Interviewer: The target is a TetR family transcriptional regulator from Mycobacteriaceae.

Target sequence: MAHNDIERKQVEDAIERLIAGNPLHTVGHHTVVALAKESGIHRTRLYEQYPDLISDFKQLAQQAISPKLIIATSFELAEARKRARDLAAENTRLRERIRTLSAVVTELSIEHGQNHVVRIRT

Starting minibinder: GLSEREIRRAVDELLDIIEDVYGLEEELDPDELYDELQARVTAFADEIADDDDALRIGRRAMDRYIDEAPGQPLGQAIARAAFRIVEGAVARRN

Designer: Every structure and outcome here is computed, so each verdict rests on a predicted score for the interface and none on an experiment.

Interviewer: What does the binder swap G71→N do?

Designer: It is predicted to stabilize the complex. In this loop, glycine only grazes target Q62 and S66. Asparagine rests against Q62 and hydrogen-bonds to the target backbone at Q62 and A64, while its own backbone bonds to S66. The amide probably helps anchor the loop. This variant becomes the current lead.

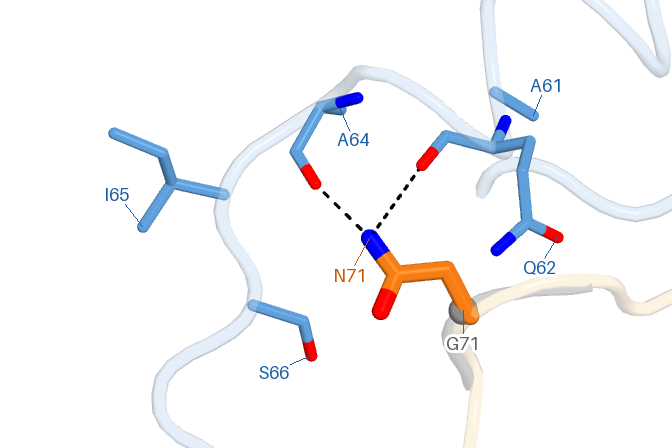
G71→N near target Q62, A64 and S66, with the old side chain gray, the new one orange and target residues blue. Here and below, any dashes link polar atoms that lie close in one sampled model; only those that persist from model to model count as bonds in the text.

Interviewer: What about E19→F, in the binder's first helix?

Designer: That is far inferior by the score. Glutamate hydrogen-bonds to target H29 and T31 and lies against T31 and V33. With phenylalanine, no reliable placement of the binder emerges, so I can only infer that a bulky, nonpolar ring suits this partly polar site poorly. E19 stays.

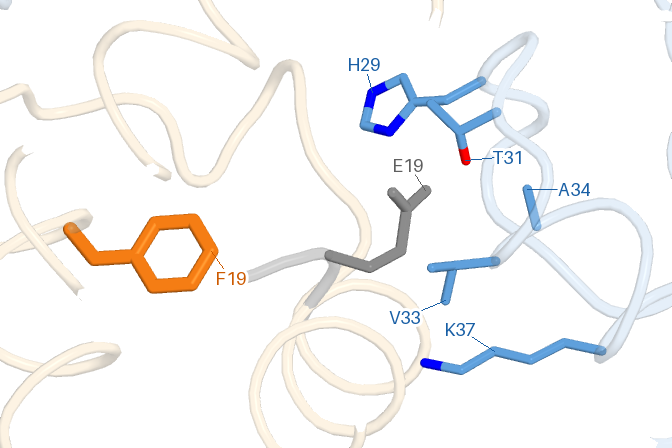
E19→F, with the variant laid onto the earlier design's pose, beside target H29, T31 and V33.

Interviewer: And E19→A?

Designer: Affinity is expected to fall. Alanine makes no lasting contact, and binder D12 and L15 also lose target R43, while binder Y65 loses target V33. Glutamate's reach and polar tip both seem to matter, so we keep it.

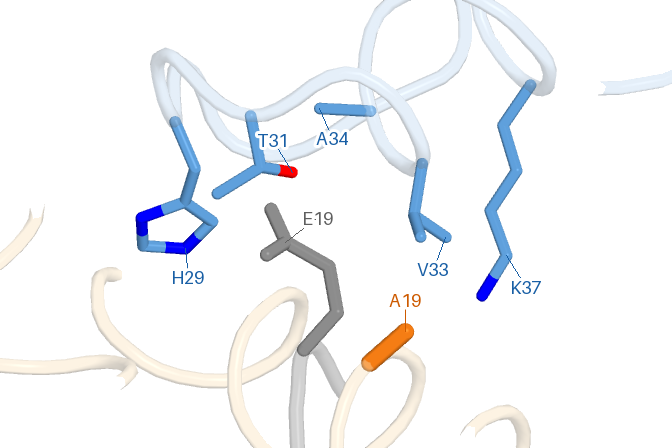
E19→A beside target H29, T31 and V33.

Interviewer: How does G23→D fare, further along that helix?

Designer: It is expected to enhance affinity. Glycine hardly reaches target V27 and H29, whereas aspartate sits against V27 and hydrogen-bonds to H29. Binder E19 gives up its own bond to H29, and L15 leaves target R43, but the new contacts apparently outweigh those losses. D23 joins the current lead.

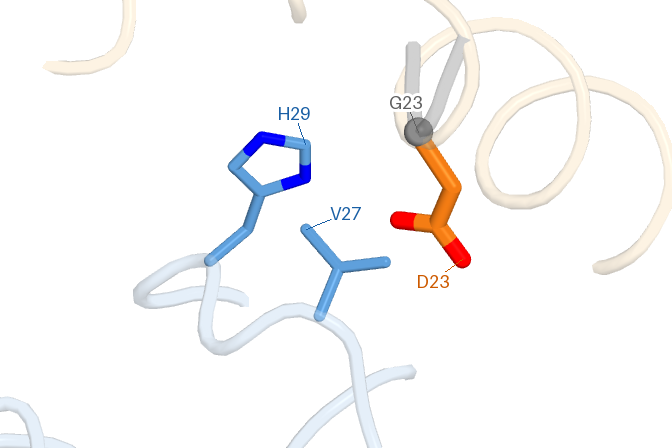
G23→D beside target V27 and H29.

Interviewer: What happens with V11→A, L37→V and R64→I together?

Designer: The variant is superior by the score, and all three carry forward. Position 11 has no consistent target contact either way. In helix 2, valine 37 nestles against target F75, which leucine only skimmed. In helix 3, isoleucine 64 removes a positive charge close to target R43, and binder L15 and E68 gain close contact with that arginine. Less repulsion and a closer fit are both plausible, but no single swap can take the credit.

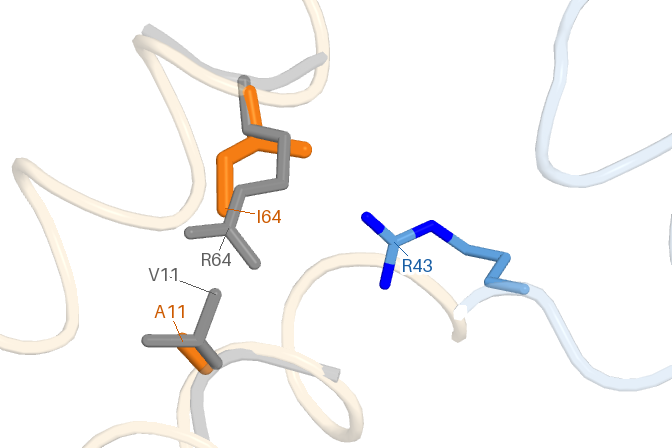
R64→I and V11→A, shown with target R43.

Interviewer: Back in the binder's loop, what does Q72→E do?

Designer: It is predicted to destabilize the complex severely. Glutamine leans on target H30, while glutamate hydrogen-bonds to that residue's backbone. Elsewhere, binder L15 loses target R43 and Y65 loses target V33, though other contacts form. These shifts hardly explain so large a drop; the added charge may be unwelcome here. Q72 remains.

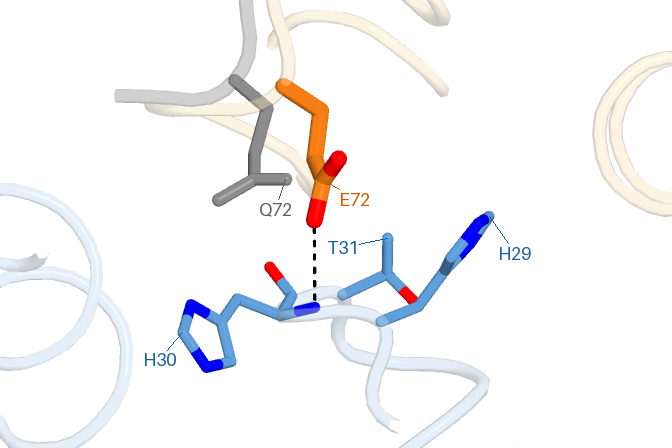
Q72→E beside target H29, H30 and T31.

Interviewer: And E25→S, in helix 1?

Designer: The prediction is a more stable complex. Glutamate forms a salt bridge with target K68, and serine replaces it with a hydrogen bond. Binder Y22 now touches K68 and bonds through its backbone to target H29, while binder E26 meets target V27. The smaller side chain probably lets its neighbors settle in. This is now the current lead.

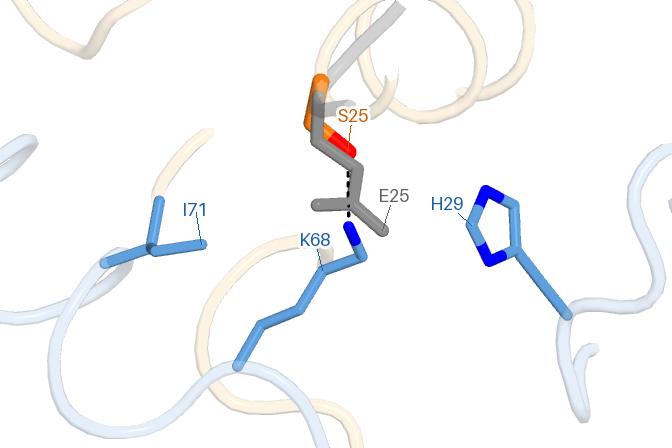
E25→S near target H29, K68 and I71.

Interviewer: What about N71→P in the loop?

Designer: A large loss of affinity is expected. In the current lead, asparagine hydrogen-bonds to target S66 and the backbone of A61 and A64. Proline cannot donate a hydrogen bond and keeps only the contact with target Q62. Nearby, binder D67 loses its salt bridge to target K58, and E68 its backbone bond to target V32. Both missing bonds and a stiffer loop may contribute. We retain N71.

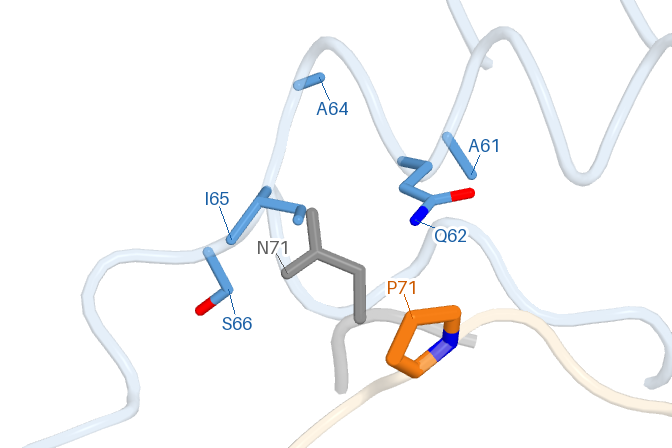
N71→P beside target A61, Q62, A64 and S66.

Interviewer: How does S25→D compare?

Designer: By the score, it is inferior. Aspartate trades serine's hydrogen bond to target K68 for a salt bridge and adds a bond to target H29. However, binder Y22 loses K68 and E26 loses target V27, both contacts that arrived with serine. Direct bonds here seem to be worth less than the fit of the neighbors, and S25 stays.

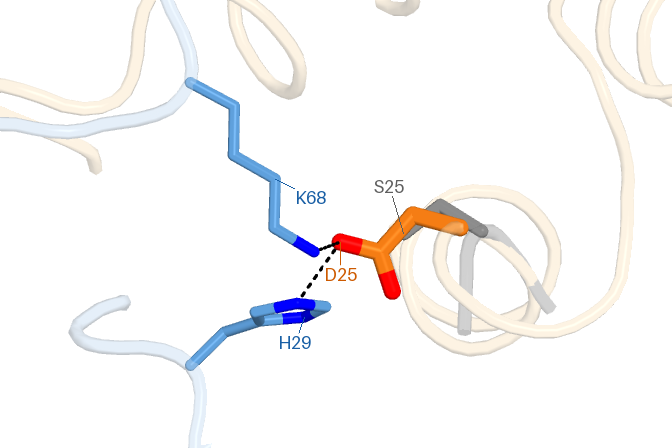
S25→D with target H29 and K68.

Interviewer: What if S25→T comes with D67→E and E68→D?

Designer: That combination is predicted to destabilize the complex. Threonine rests against target K68 and I71 without serine's hydrogen bond, and binder E26 again loses target V27. In helix 3, E67 keeps the salt bridge to target K58 and adds a backbone bond, while D68 preserves the contacts with target V32, R43 and Y47. The visible losses center on position 25, but the swaps cannot be separated. None is kept.

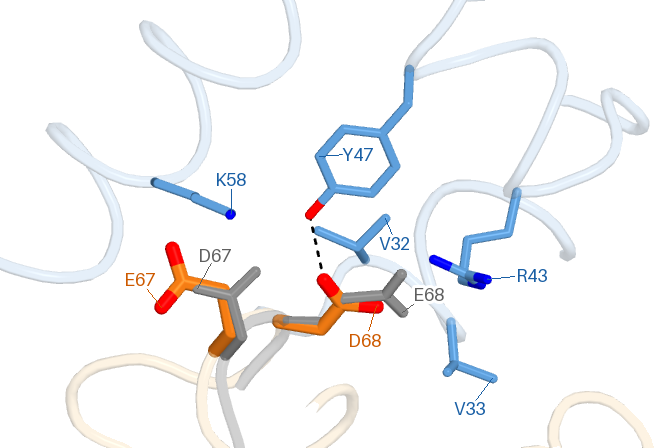
E68→D and D67→E with target V32, R43, Y47 and K58.

Interviewer: And the set of E26→A, P70→K and Q72→E?

Designer: It scores as far inferior. Alanine 26 gives up target V27 and the salt bridge to target K68. Lysine 70 loses proline's contact with target K58, and glutamate 72 leaves target H30 to pair with K68. Binder E19 and Y22 shed contacts too, suggesting a shifted pose. Q72→E is damaging alone, so the cost of the other two is unclear. The current lead stands.

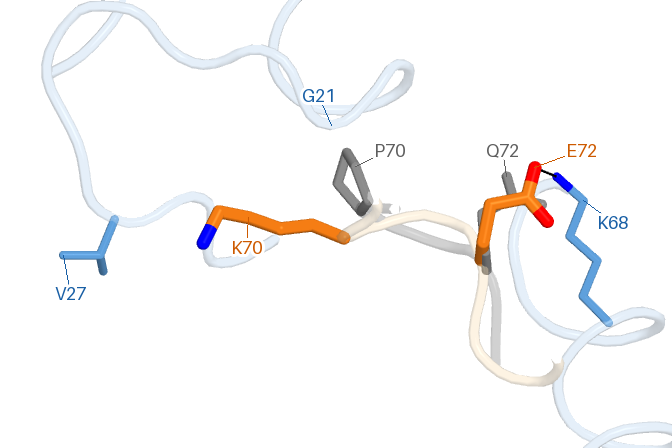
Q72→E and P70→K, with the old binder laid onto the new pose, shown with target G21, V27 and K68.

Interviewer: What does S25→V give?

Designer: Predicted affinity drops sharply. Valine touches target K68 and I71 but has no hydroxyl to bond with the lysine. As with aspartate, binder Y22 loses K68 and E26 loses target V27. Taken together, the variants here suggest a preference for a small, polar, unbranched side chain, so serine remains.

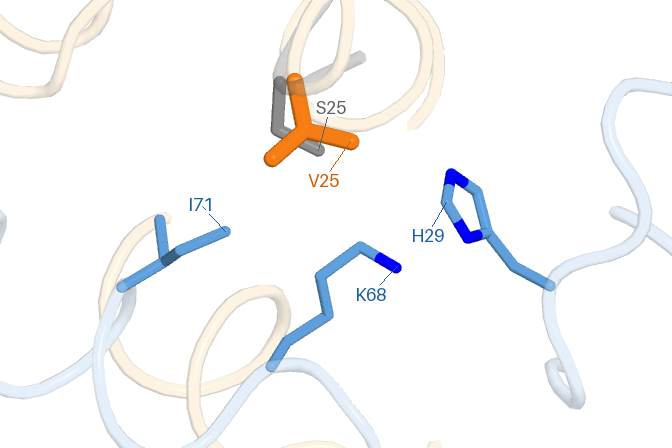
S25→V near target H29, K68 and I71.

Interviewer: In the binder's second helix, what about P30→D, D31→N and Q38→F?

Designer: Together they are predicted to destabilize the complex greatly. Aspartate 30 keeps proline's contacts with target S74 and F75 and adds a hydrogen bond to S74. Asparagine 31 goes from brushing target A78 to resting on target K82, and phenylalanine 38 is as peripheral as glutamine was. Meanwhile, binder Y22 and S25 lose target K68, and E26 loses target V27. The local contacts don't explain the drop, though removing proline might reshape the turn from helix 1. All three are set aside.

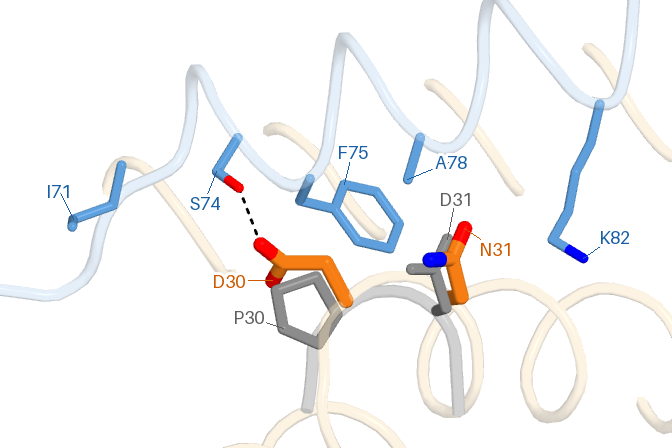
P30→D and D31→N near target S74, F75, A78 and K82.

Interviewer: How about E19→G?

Designer: It is expected to reduce affinity substantially. Glycine loses the hydrogen bond to target T31 and the contacts with T31 and V33, and binder Y22's backbone bond to target H29 disappears. Glycine may also loosen the helix. Like phenylalanine and alanine, it cannot supply a long, polar side chain, so E19 is retained.

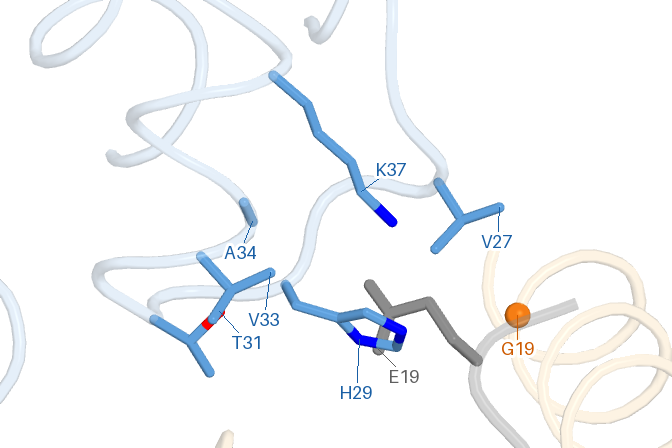
E19→G near target H29, T31 and V33.

Interviewer: And D12→E, earlier in that helix?

Designer: The score is essentially unchanged. Either acid forms a salt bridge with target R43, whose flexible side chain can probably accommodate the difference in length. The current lead keeps D12.

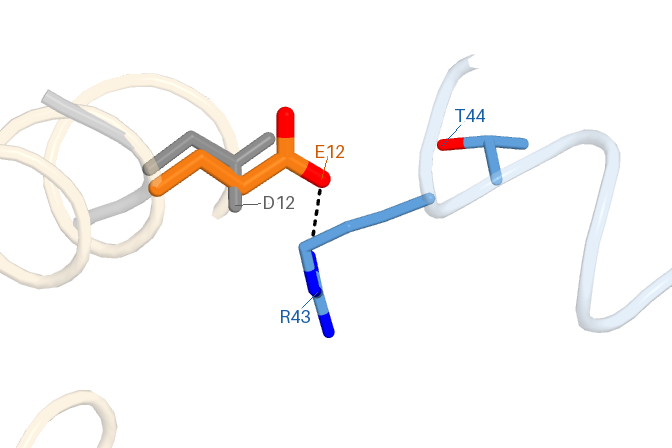
D12→E beside target R43 and T44.

Interviewer: What comes of E26→T, Y65→F and A81→V?

Designer: The complex is predicted to be much less stable. Threonine 26 loses target V27 and the salt bridge to K68, and binder Y22 and S25 let go of that lysine too. Phenylalanine 65 loses tyrosine's contact with target V33 and only grazes T31. In helix 4, valine 81 adds target E79 to alanine's contact with target F75, but binder Y34 loses F75, perhaps through crowding. Any of these could contribute, and none carries forward.

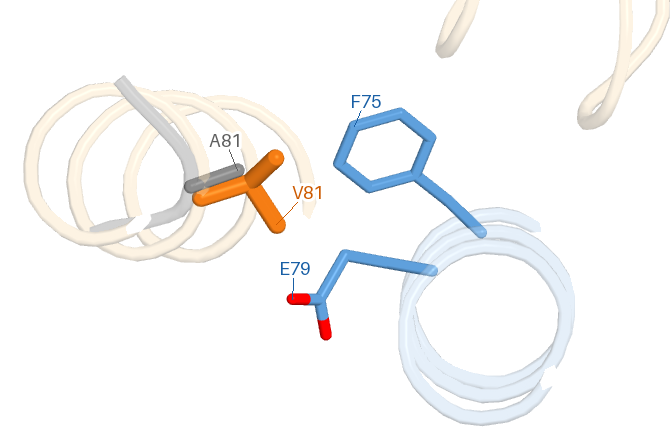
A81→V beside target F75 and E79.

Interviewer: What does D16→Y do in helix 1?

Designer: It comes out inferior by the score. Aspartate scarcely meets target V33 and K37, while tyrosine lies against both. Yet binder Y22 loses target K68, and N71 loses its bond to the backbone of target A61. The ring may nudge the binder away from better contacts, so D16 stays.

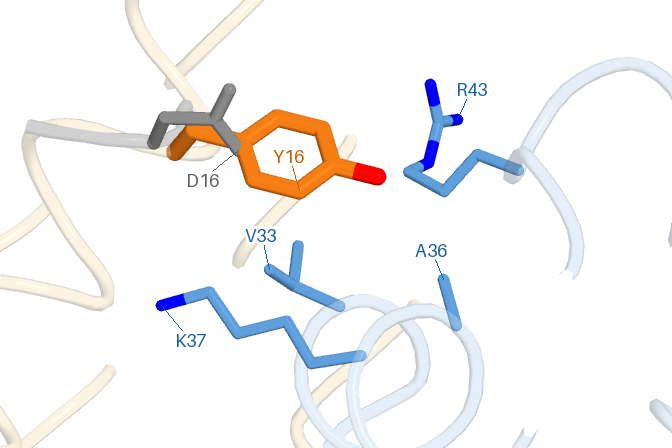
D16→Y near target V33, A36, K37 and R43.

Interviewer: Which design is best overall?

Designer: The one carrying G71→N, G23→D, V11→A, L37→V, R64→I and E25→S. It is far superior to the start by the score, with a confidently predicted interface.

Its sequence is: GLSEREIRRAADELLDIIEDVYDLSEELDPDELYDEVQARVTAFADEIADDDDALRIGRRAMDIYIDEAPNQPLGQAIARAAFRIVEGAVARRN

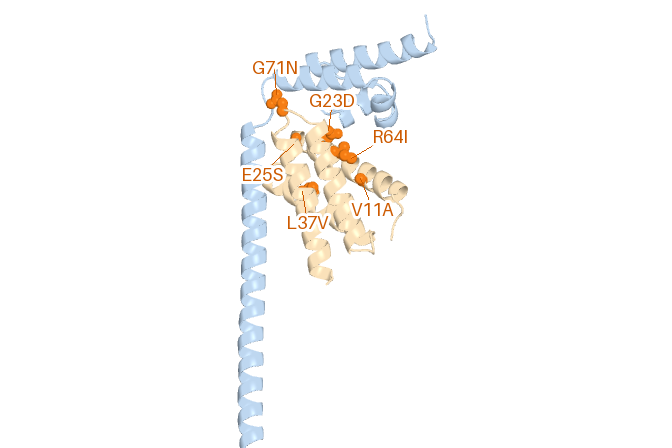
The whole final complex, with the target pale blue, the binder pale orange and side chains that differ from the start as orange spheres.

Interviewer: So what does this target want from a binder?

Designer: The predictions favor a largely nonpolar cradle around target F75, built from binder P30, L33, Y34, V37, L74, A77, I78 and A81. They also favor acids facing the target's basic residues: binder D12 and E68 at R43, D20 at K37, D67 at K58 and E26 at K68. At position 12, either acid serves.

The clearest preferences are polar. On the binder, they are glutamate at 19 for target T31 and V33, aspartate at 23 for target H29, and a small serine at 25 for target K68, leaving room for Y22 and E26. In the loop, the predictions favor asparagine at 71, bonding to the target backbone, and neutral glutamine at 72.

They disfavor stripping position 19 or giving it a ring, tyrosine at 16, acidic or branched side chains at 25, proline at 71 and glutamate at 72. A positive charge near target R43 may also be worth avoiding, though that evidence comes from combined swaps. Throughout, a new contact tends to disappoint in these predictions when it displaces those around target V27 and K68.